The target was a LuxR C-terminal-related transcriptional regulator from Sutterella, or possibly one domain of it. The site in question was mostly helical, with hydrophobic side chains lying among charged ones, and the binder was a nanobody. Every structure and binding outcome here came from computation, and none from measurement.

This was the target sequence: MRTEKLLAAIERALTIAQSLTSGEPEQTLDSTPASEDSSADEAARQAALTEAARTAFLSLSDRERQAALLAVSGLTNRQIAERLEIAVRTVEFHRAGSMRKLGCHSAAELKAKLSLVPEAREAFE

And this was the starting nanobody: QVQLVETGGGLVQAGGSLRLSCAASGSTSSLFRMGWFRQAPGKEREFVATINVIIERTYYADSVKGRFTISRDNGKNMVYLQMHSLKPEDTAIYYCAARAFSYNVPPGEYDYWGQGTQVTVSS

Modelled complex:
């Protein structure tokens, strides 16, 4: 799980944007340039969102990251508490902190956001 | 900061067994992966085994599968490499390595390395 995984994620996002434009680009030289949502602009926006998610993830406390990663790996709060040798209430506290700092309001959002972050995926693959 | 200290190296006859230990100290709660690498004289350092300390999943180089086992103490920052059926080609300096959540190194690389312990397998 190397630097290549981060670069590969960025390349996949750019490849998807390019494939959307390769056959019939929405904002090419031959089309109206007034649109704000060109494929290149969308790729840049996705890369910025990914980097923001990575920065937020790396800013979590160690316990917040551990609890979030174990949760998205499928462990219950009780299992997480046993693994980390802390109280279940303490796990709940750390999971709430991770959700606030990542700007997530549901478990599904947490999993989706962490799936964008190479270091997070590296830690649960 | 994390410091890694390897112990347990030595001289052993082919077919023998040896257990290496790696003690991690310092800011160890940020670690999510620990592993073993080795370097024989005149060769590049190569991967041996790693353990993800979050999900406790292990990975091995093909050359050591079935002979080596990586493990850790629950609740402690000790990682072990149990080596069985040792061969002369296992002779190398064995290094412990650790990966932390940080901006210090790119994803997929290791932040901390021990000084190594010599394993010599005589035929």
């Amino acid at each position: 799980m190397r630097t290549e995984k981060l670069l590969a994620a960025i390349e996949r996002a750019l490849t998807i944007a390019q494939s959307l434009t390769s056959g019939e680009p929405e904002q090419t030289l031959d089309s109206t340039p007034a649109s704000e949502d060109s494929s290149a602009d969308e790729a840049a926006r996705q890369a910025a969102l990914t980097e923001a998610a990575r920065t937020a993830f790396l800013s979590l406390s160690d316990r917040e990251r551990q609890a979030a990663l174990l949760a998205v790996s499928g462990l219950t709060n009780r299992q997480i508490a046993e693994r980390l040798e802390i109280a279940v209430r303490t796990v709940e506290f750390h999971r709430a902190g991770s959700m606030r700092k990542l700007g997530c309001h549901s478990a599904a959002e947490l999993k989706a956001k962490l799936s964008l972050v190479p270091e997070a995926r590296e830690a649960f693959e | 900061q994390v410091q890694l200290v390897e112990t347990g190296g030595g001289l052993v006859q082919a077919g023998g067994s040896l257990r290496l230990s790696c003690a991690a100290s310092g800011s160890t709660s940020s670690l999510f992966r620990m592993g073993w690498f080795r370097q024989a004289p005149g060769k590049e350092r190569e991967f041996v085994a790693t353990i993800n300390v979050i999900i406790e999943r292990t990975y091995y180089a093909d050359s050591v599968k079935g002979r080596f086992t990586i493990s850790r103490d629950n609740g402690k920052n000790m990682v072990y490499l149990q080596m069985h059926s040792l061969k002369p080609e296992d002779t190398a300096i064995y290094y412990c390595a650790a990966r932390a959540f940080s901006y210090n190194v790119p994803p997929g690389e290791y932040d901390y390395w021990g000084q190594g312990t010599q394993v010599t397998v005589s035929s």

Residues are numbered straight along each chain, without an antibody numbering scheme. Each design was built on the best so far, the working design, and compared with it. Every swap was in the binder.

We began with tyrosine in place of Ser29, threonine in place of Ser30 and arginine in place of Pro106, and the binder came out likely looser than the start. Ser29, in CDR1, had hydrogen-bonded to the target's Asp62 and, through backbone, to Gln66. A bulky ring may not have fitted there, but with three swaps and no reliable pose, we could not assign blame.

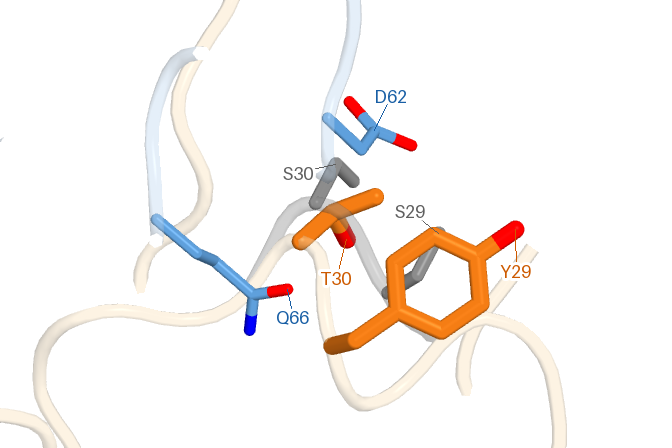
Tyrosine in place of Ser29 and threonine in place of Ser30 near target Asp62 and Gln66, with old side chains gray, new ones orange and target residues blue. These views use one predicted model apiece and draw its polar contacts as dashes; the description keeps to bonds found in a majority of the models.

When we introduced arginine in place of Tyr103, we saw tighter predicted binding. The tyrosine, in CDR3, had rested against the target's Arg54 and Leu58. Arginine kept both contacts and added a salt bridge to Glu51 and a hydrogen bond to Thr55, which apparently outweighed the like charge of Arg54. This became the working design.

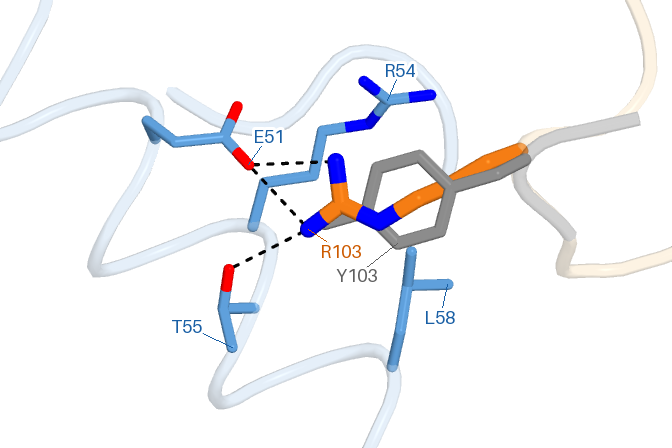
Arginine in place of Tyr103, with target Glu51, Arg54, Thr55 and Leu58.

With tyrosine in place of Phe32, the binder likely ranked alongside the working design. The CDR1 ring still lay against the target's Glu122 and Ala123, and now also touched Glu119 and hydrogen-bonded to Glu122. Meanwhile, the binder's Arg99 traded a salt bridge with Glu122 for one with Glu119. The extra contacts brought no clear gain, and the swap was not kept.

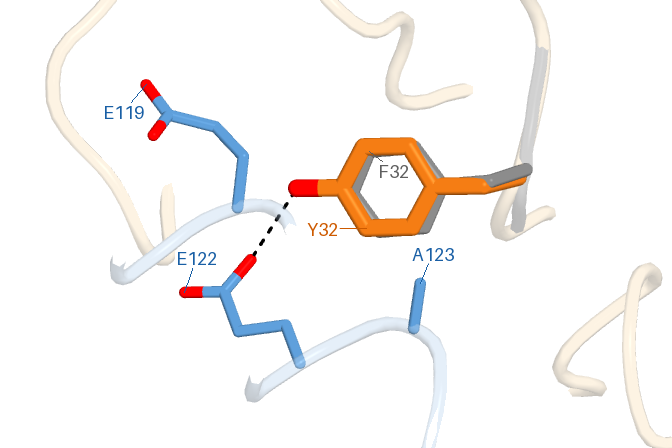
Tyrosine in place of Phe32, with target Glu119, Glu122 and Ala123.

The form with glycine in place of Ser102 was predicted to grip the target about as tightly. The serine had only grazed the target, whereas glycine made a backbone hydrogen bond to its Glu119. Next door, though, the binder's Arg103 lost both its salt bridge and its closeness to a like charge. These effects may have cancelled, and the serine stayed.

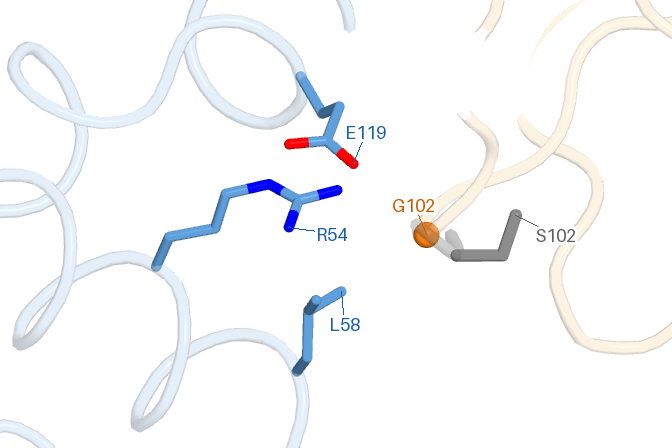
Glycine in place of Ser102, with target Arg54, Leu58 and Glu119.

Histidine in place of Phe32, with glutamine in place of Phe101, sent predicted binding far down. Phe101, in CDR3, had nestled among the target's Phe57, Arg65, Leu69, Glu119 and Ala123. No dependable pose emerged. Making two hydrophobic rings polar plausibly removed much of the packing, though we could not separate their shares.

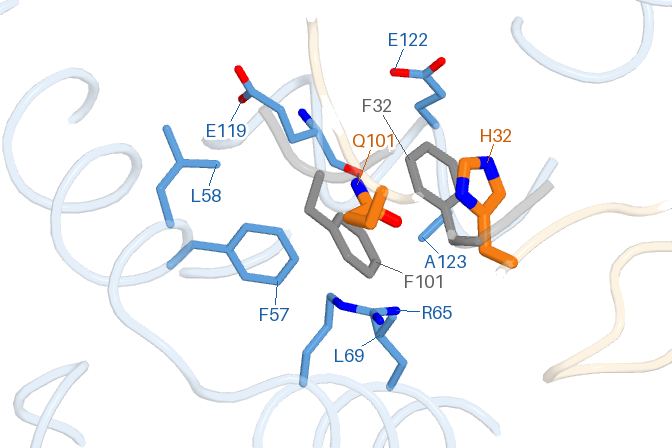
Histidine in place of Phe32 and glutamine in place of Phe101, with target residues including Phe57, Leu69, Glu122 and Ala123.

For this binder, leucine in place of Glu56 was neutral in the prediction. Both side chains leaned on the target's Arg83 from CDR2, which suggested that the negative charge was contributing little. The working design stood.

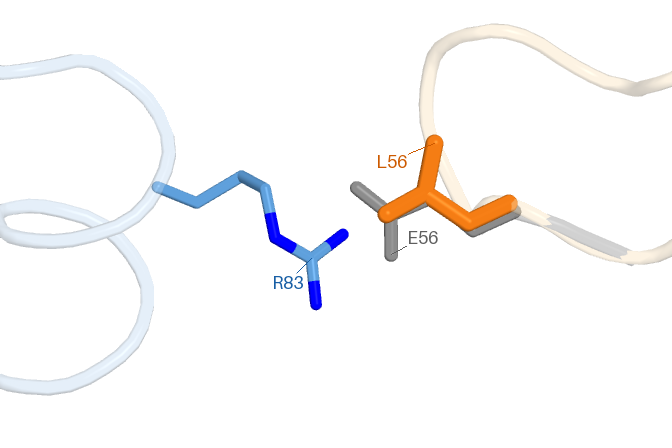
Leucine in place of Glu56, with target Arg83.

Next came tyrosine in place of Phe32 with aspartate in place of Asn52, a binder likely looser than the working design. Asn52, in CDR2, had hydrogen-bonded to the backbone of the target's Glu122 and Ala123, while aspartate merely touched Ala123. Since the tyrosine alone had been neutral, aspartate was the likelier cause. It lacks asparagine's hydrogen-bond donor, and it brought negative charge to an acidic stretch.

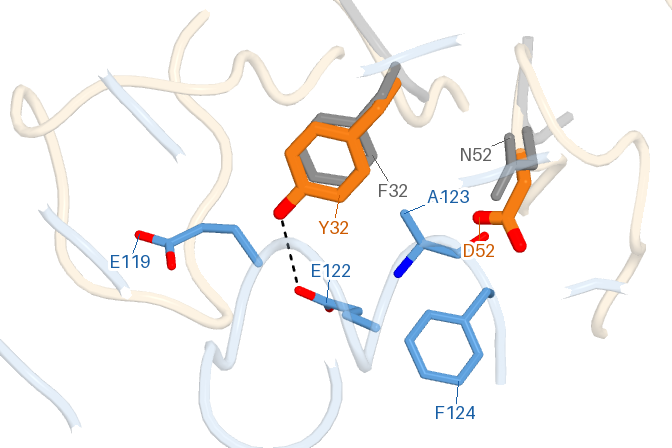
Tyrosine in place of Phe32 and aspartate in place of Asn52, with target Glu119, Glu122, Ala123 and Phe124.

When we put lysine in place of Ile54 and aspartate in place of Glu56, we saw far looser predicted binding. Ile54 had sat against the target's Leu70, with a backbone hydrogen bond to Arg83. Lysine would bring a charge to that hydrophobic contact, close to an arginine. That remained a guess, since both swaps came together and the pose was uncertain.

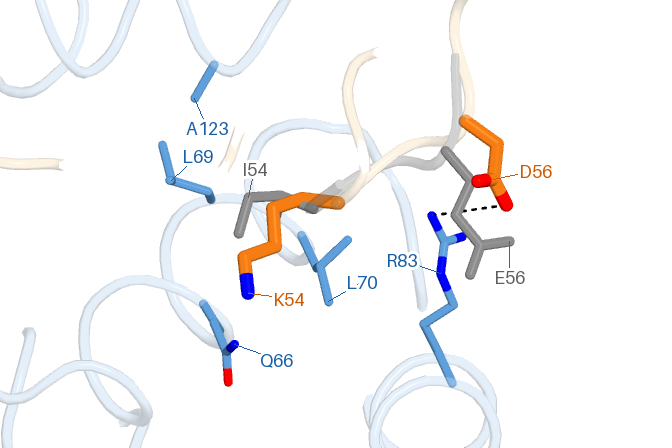
Lysine in place of Ile54 and aspartate in place of Glu56, with target residues including Leu69, Leu70 and Arg83.

With tyrosine in place of Phe32, proline in place of Thr58 and glutamate in place of Gly108, the binder likely ranked above the working design. Neither Pro58 nor Glu108 touched the target steadily, but the pose moved. Tyr32 now lay on the target's Glu119, the binder's Asn52 bonded to the Glu122 side chain instead of backbone, and its Ile54 reached Gln66. The contacts did not reveal which swap mattered, and all three were carried forward.

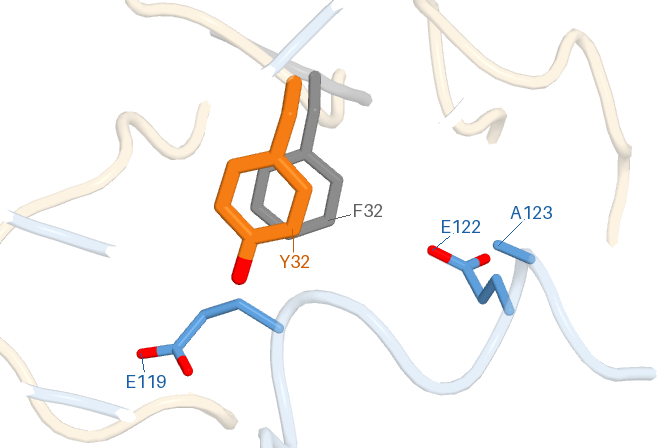
Tyrosine in place of Phe32, with target Glu119, Glu122 and Ala123.

The form with tyrosine in place of Phe101 and glycine in place of Ser102 was predicted to grip less tightly. The ring lost the target's Leu58 and Leu69, position 102 lost a backbone hydrogen bond to Arg54, and the binder's Arg103 let go of Glu51 and Thr55. Perhaps the hydroxyl suited the hydrophobic patch poorly. But glycine had been neutral only in an earlier design, so it could not be cleared.

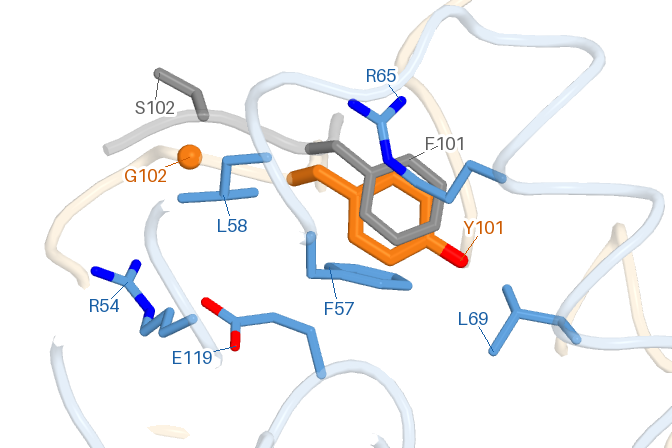
Tyrosine in place of Phe101 and glycine in place of Ser102, with target residues including Arg54, Phe57, Leu58 and Leu69.

Leucine in place of Glu56, with leucine in place of Pro107, moved predicted binding up. The proline, in CDR3, had only brushed the target's Pro118. In a shifted pose, Leu107 fitted against Leu14, Arg54, Pro118 and Glu119, while Leu56 settled on Arg83. The new packing at 107 seemed the likelier source, given that Leu56 had been neutral before. Both leucines joined the working design.

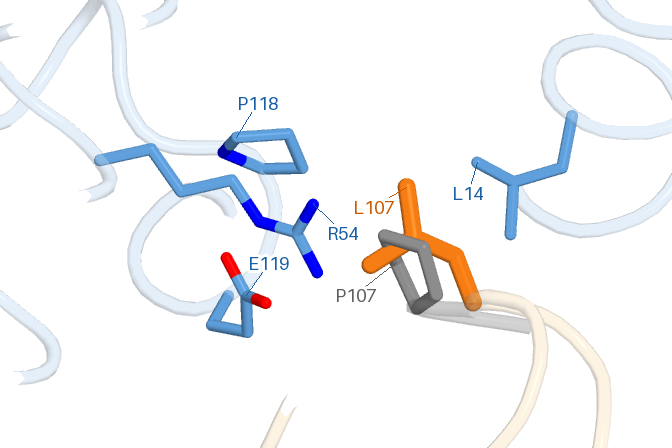
Leucine in place of Pro107, with target Leu14, Arg54, Pro118 and Glu119.

For this binder, aspartate in place of Thr50, tyrosine in place of Phe101 and phenylalanine in place of Leu107 greatly hindered predicted binding. Position 50 made no steady contact either way. Tyr101 again missed the target's Leu69, and Phe107 left Leu14 and Arg54 for Leu6 and Ile10. The larger side chains may have pushed the binder out of position, though no swap was isolated.

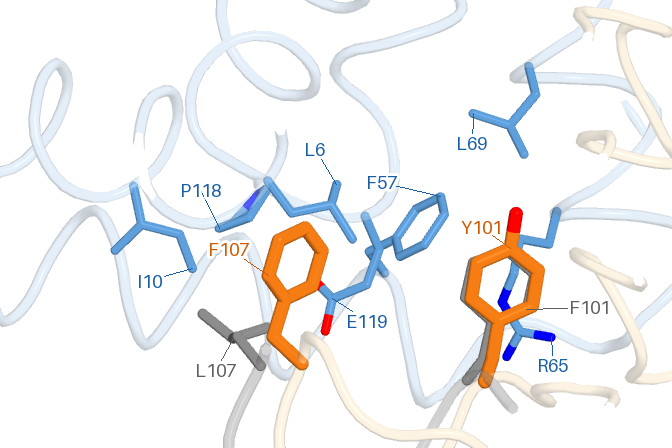
Tyrosine in place of Phe101 and phenylalanine in place of Leu107, with target residues including Leu6, Ile10, Phe57 and Leu69.

Then came glycine in place of Glu108, restoring the original residue, and this binder was likely far looser than the working design. The glutamate had hardly touched the target's Leu14, so direct contact did not explain it. But the pose changed: the binder's Asn52 returned to the backbone of target Glu122, and its Ile54 lost Gln66. Glutamate may have helped hold CDR3 in a shape that flexible glycine could not maintain.

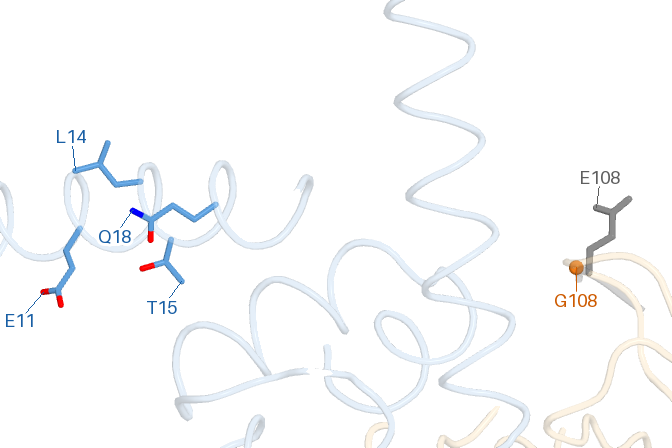
Glycine in place of Glu108, with target Glu11, Leu14, Thr15 and Gln18.

When we introduced leucine in place of Ile54, we saw much weaker predicted binding. Leucine kept the same partners, the target's Gln66, Leu69, Leu70 and Arg83, so those contacts gave no explanation. However, the binder shifted, and its Asn52 and Arg57 lost their hydrogen bonds to target Glu122. Isoleucine branches closer to the backbone, and that shape may have set how CDR2 sat.

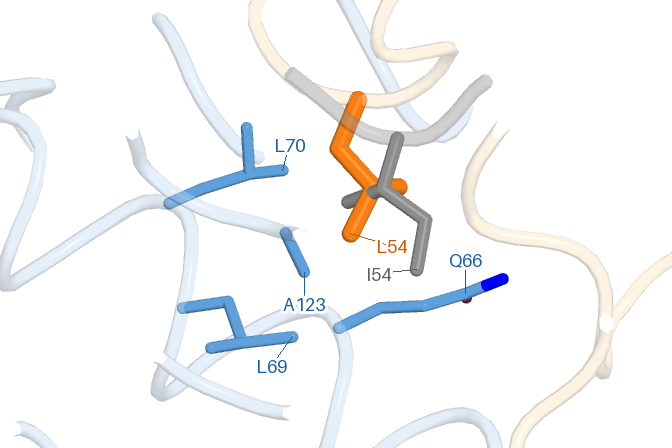
Leucine in place of Ile54, with target Gln66, Leu69, Leu70 and Ala123.

With glutamate in place of Arg103, the binder likely ranked below the working design. The contact with the target's Leu58 survived, but the salt bridge to Glu51 and the hydrogen bond to Thr55 disappeared. Glutamate formed no bridge with the nearby Arg54 either, which suggested that this position was better served by reaching Glu51 with a positive charge.

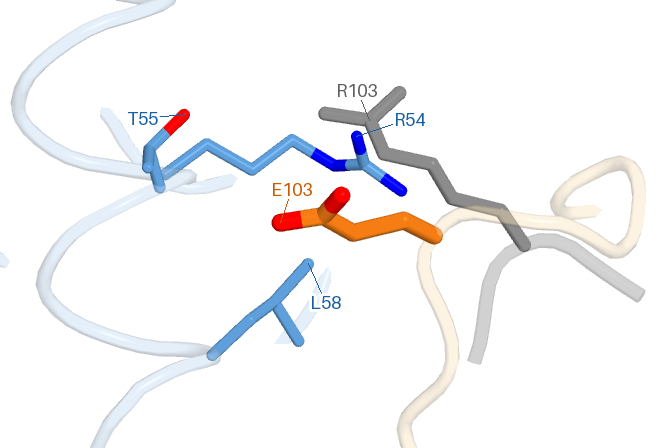
Glutamate in place of Arg103, with target Arg54, Thr55 and Leu58.

The form with aspartate in place of Leu56, leucine in place of Arg57 and tyrosine in place of Pro106 was predicted to grip far less tightly. Asp56 gained a salt bridge to the target's Arg83, and Tyr106 just skimmed Glu11. But Leu57 lacked the arginine's hydrogen bonds to the backbone of target Glu122 and Glu125, and the binder's Arg103 lost Glu51. Whichever swap was responsible, the new salt bridge did not compensate.

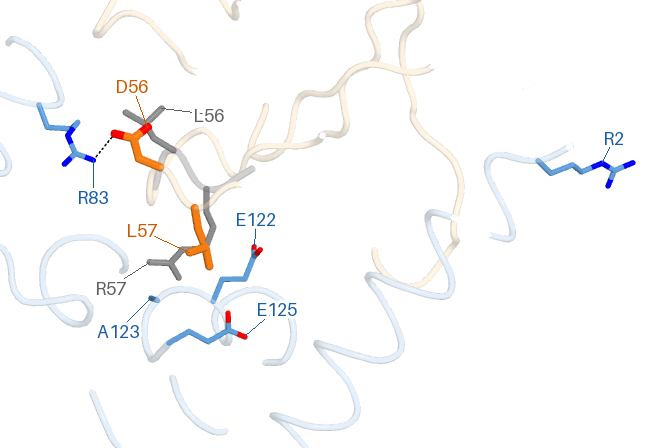
Aspartate in place of Leu56 and leucine in place of Arg57, with target residues including Arg83, Glu122 and Glu125.

Asparagine in place of Leu107 brought predicted binding down. Where leucine had met the target's Leu14, Arg54, Pro118 and Glu119, the polar asparagine held no steady contact, and the binder's Tyr32 slipped off Glu119. This single swap supported the idea that hydrophobic packing at 107 had driven the earlier gain.

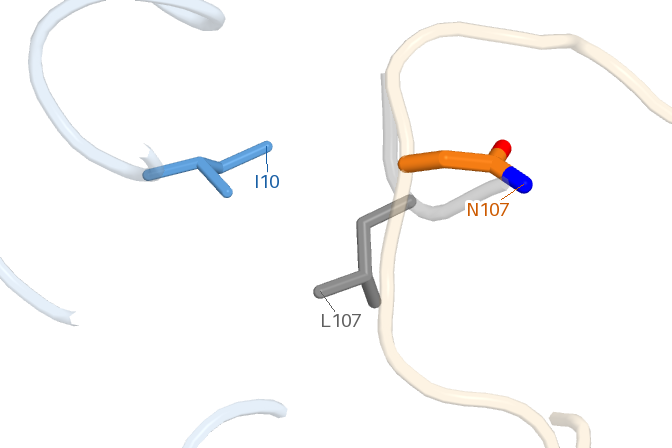
Asparagine in place of Leu107, with target Ile10.

The best design overall was therefore the one that had gained the two leucines. It differed from the start by Tyr32, Leu56, Pro58, Arg103, Leu107 and Glu108, and it was predicted to bind far better, with a confidently modelled interface.

This was its sequence: QVQLVETGGGLVQAGGSLRLSCAASGSTSSLYRMGWFRQAPGKEREFVATINVIILRPYYADSVKGRFTISRDNGKNMVYLQMHSLKPEDTAIYYCAARAFSRNVPLEEYDYWGQGTQVTVSS

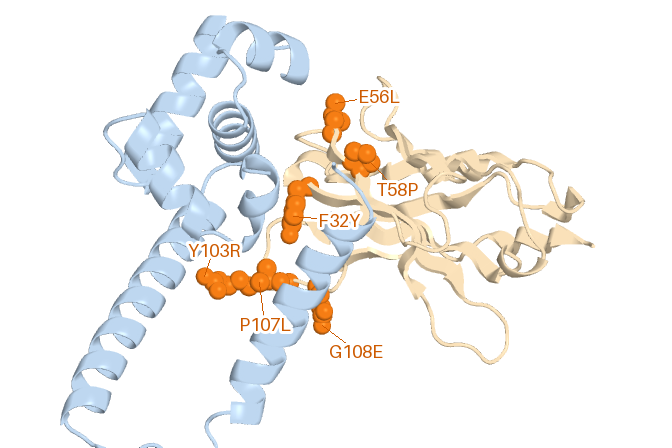
The whole final complex, with the target pale blue, the binder pale orange and side chains that differ from the start as orange spheres.

So what did this target want from a binder? The predictions favored three hydrophobic anchors: phenylalanine at 101 against the target's Phe57 and Leu69, isoleucine at 54 against Leu69 and Leu70, and leucine at 107 against Leu14 and Pro118. Around them, they favored arginine at 103 for the target's Glu51 and Thr55, and glutamate at 108, probably for an indirect reason. The best design also kept its Asn52 and Arg57 hydrogen-bonded to the target's acidic end, and its Ser29 to target Asp62. Positions 32 and 56 were more forgiving, accepting phenylalanine or tyrosine, and glutamate or leucine, respectively.

The predictions argued against leucine at 54, glutamate at 103, asparagine at 107 and glycine at 108. Less certainly, because the swaps came in groups, they disfavored aspartate at 52, lysine at 54, a polar group at 101 and a larger ring at 107. At the anchors, being hydrophobic was not enough, and the exact shape of the side chain appeared to matter too.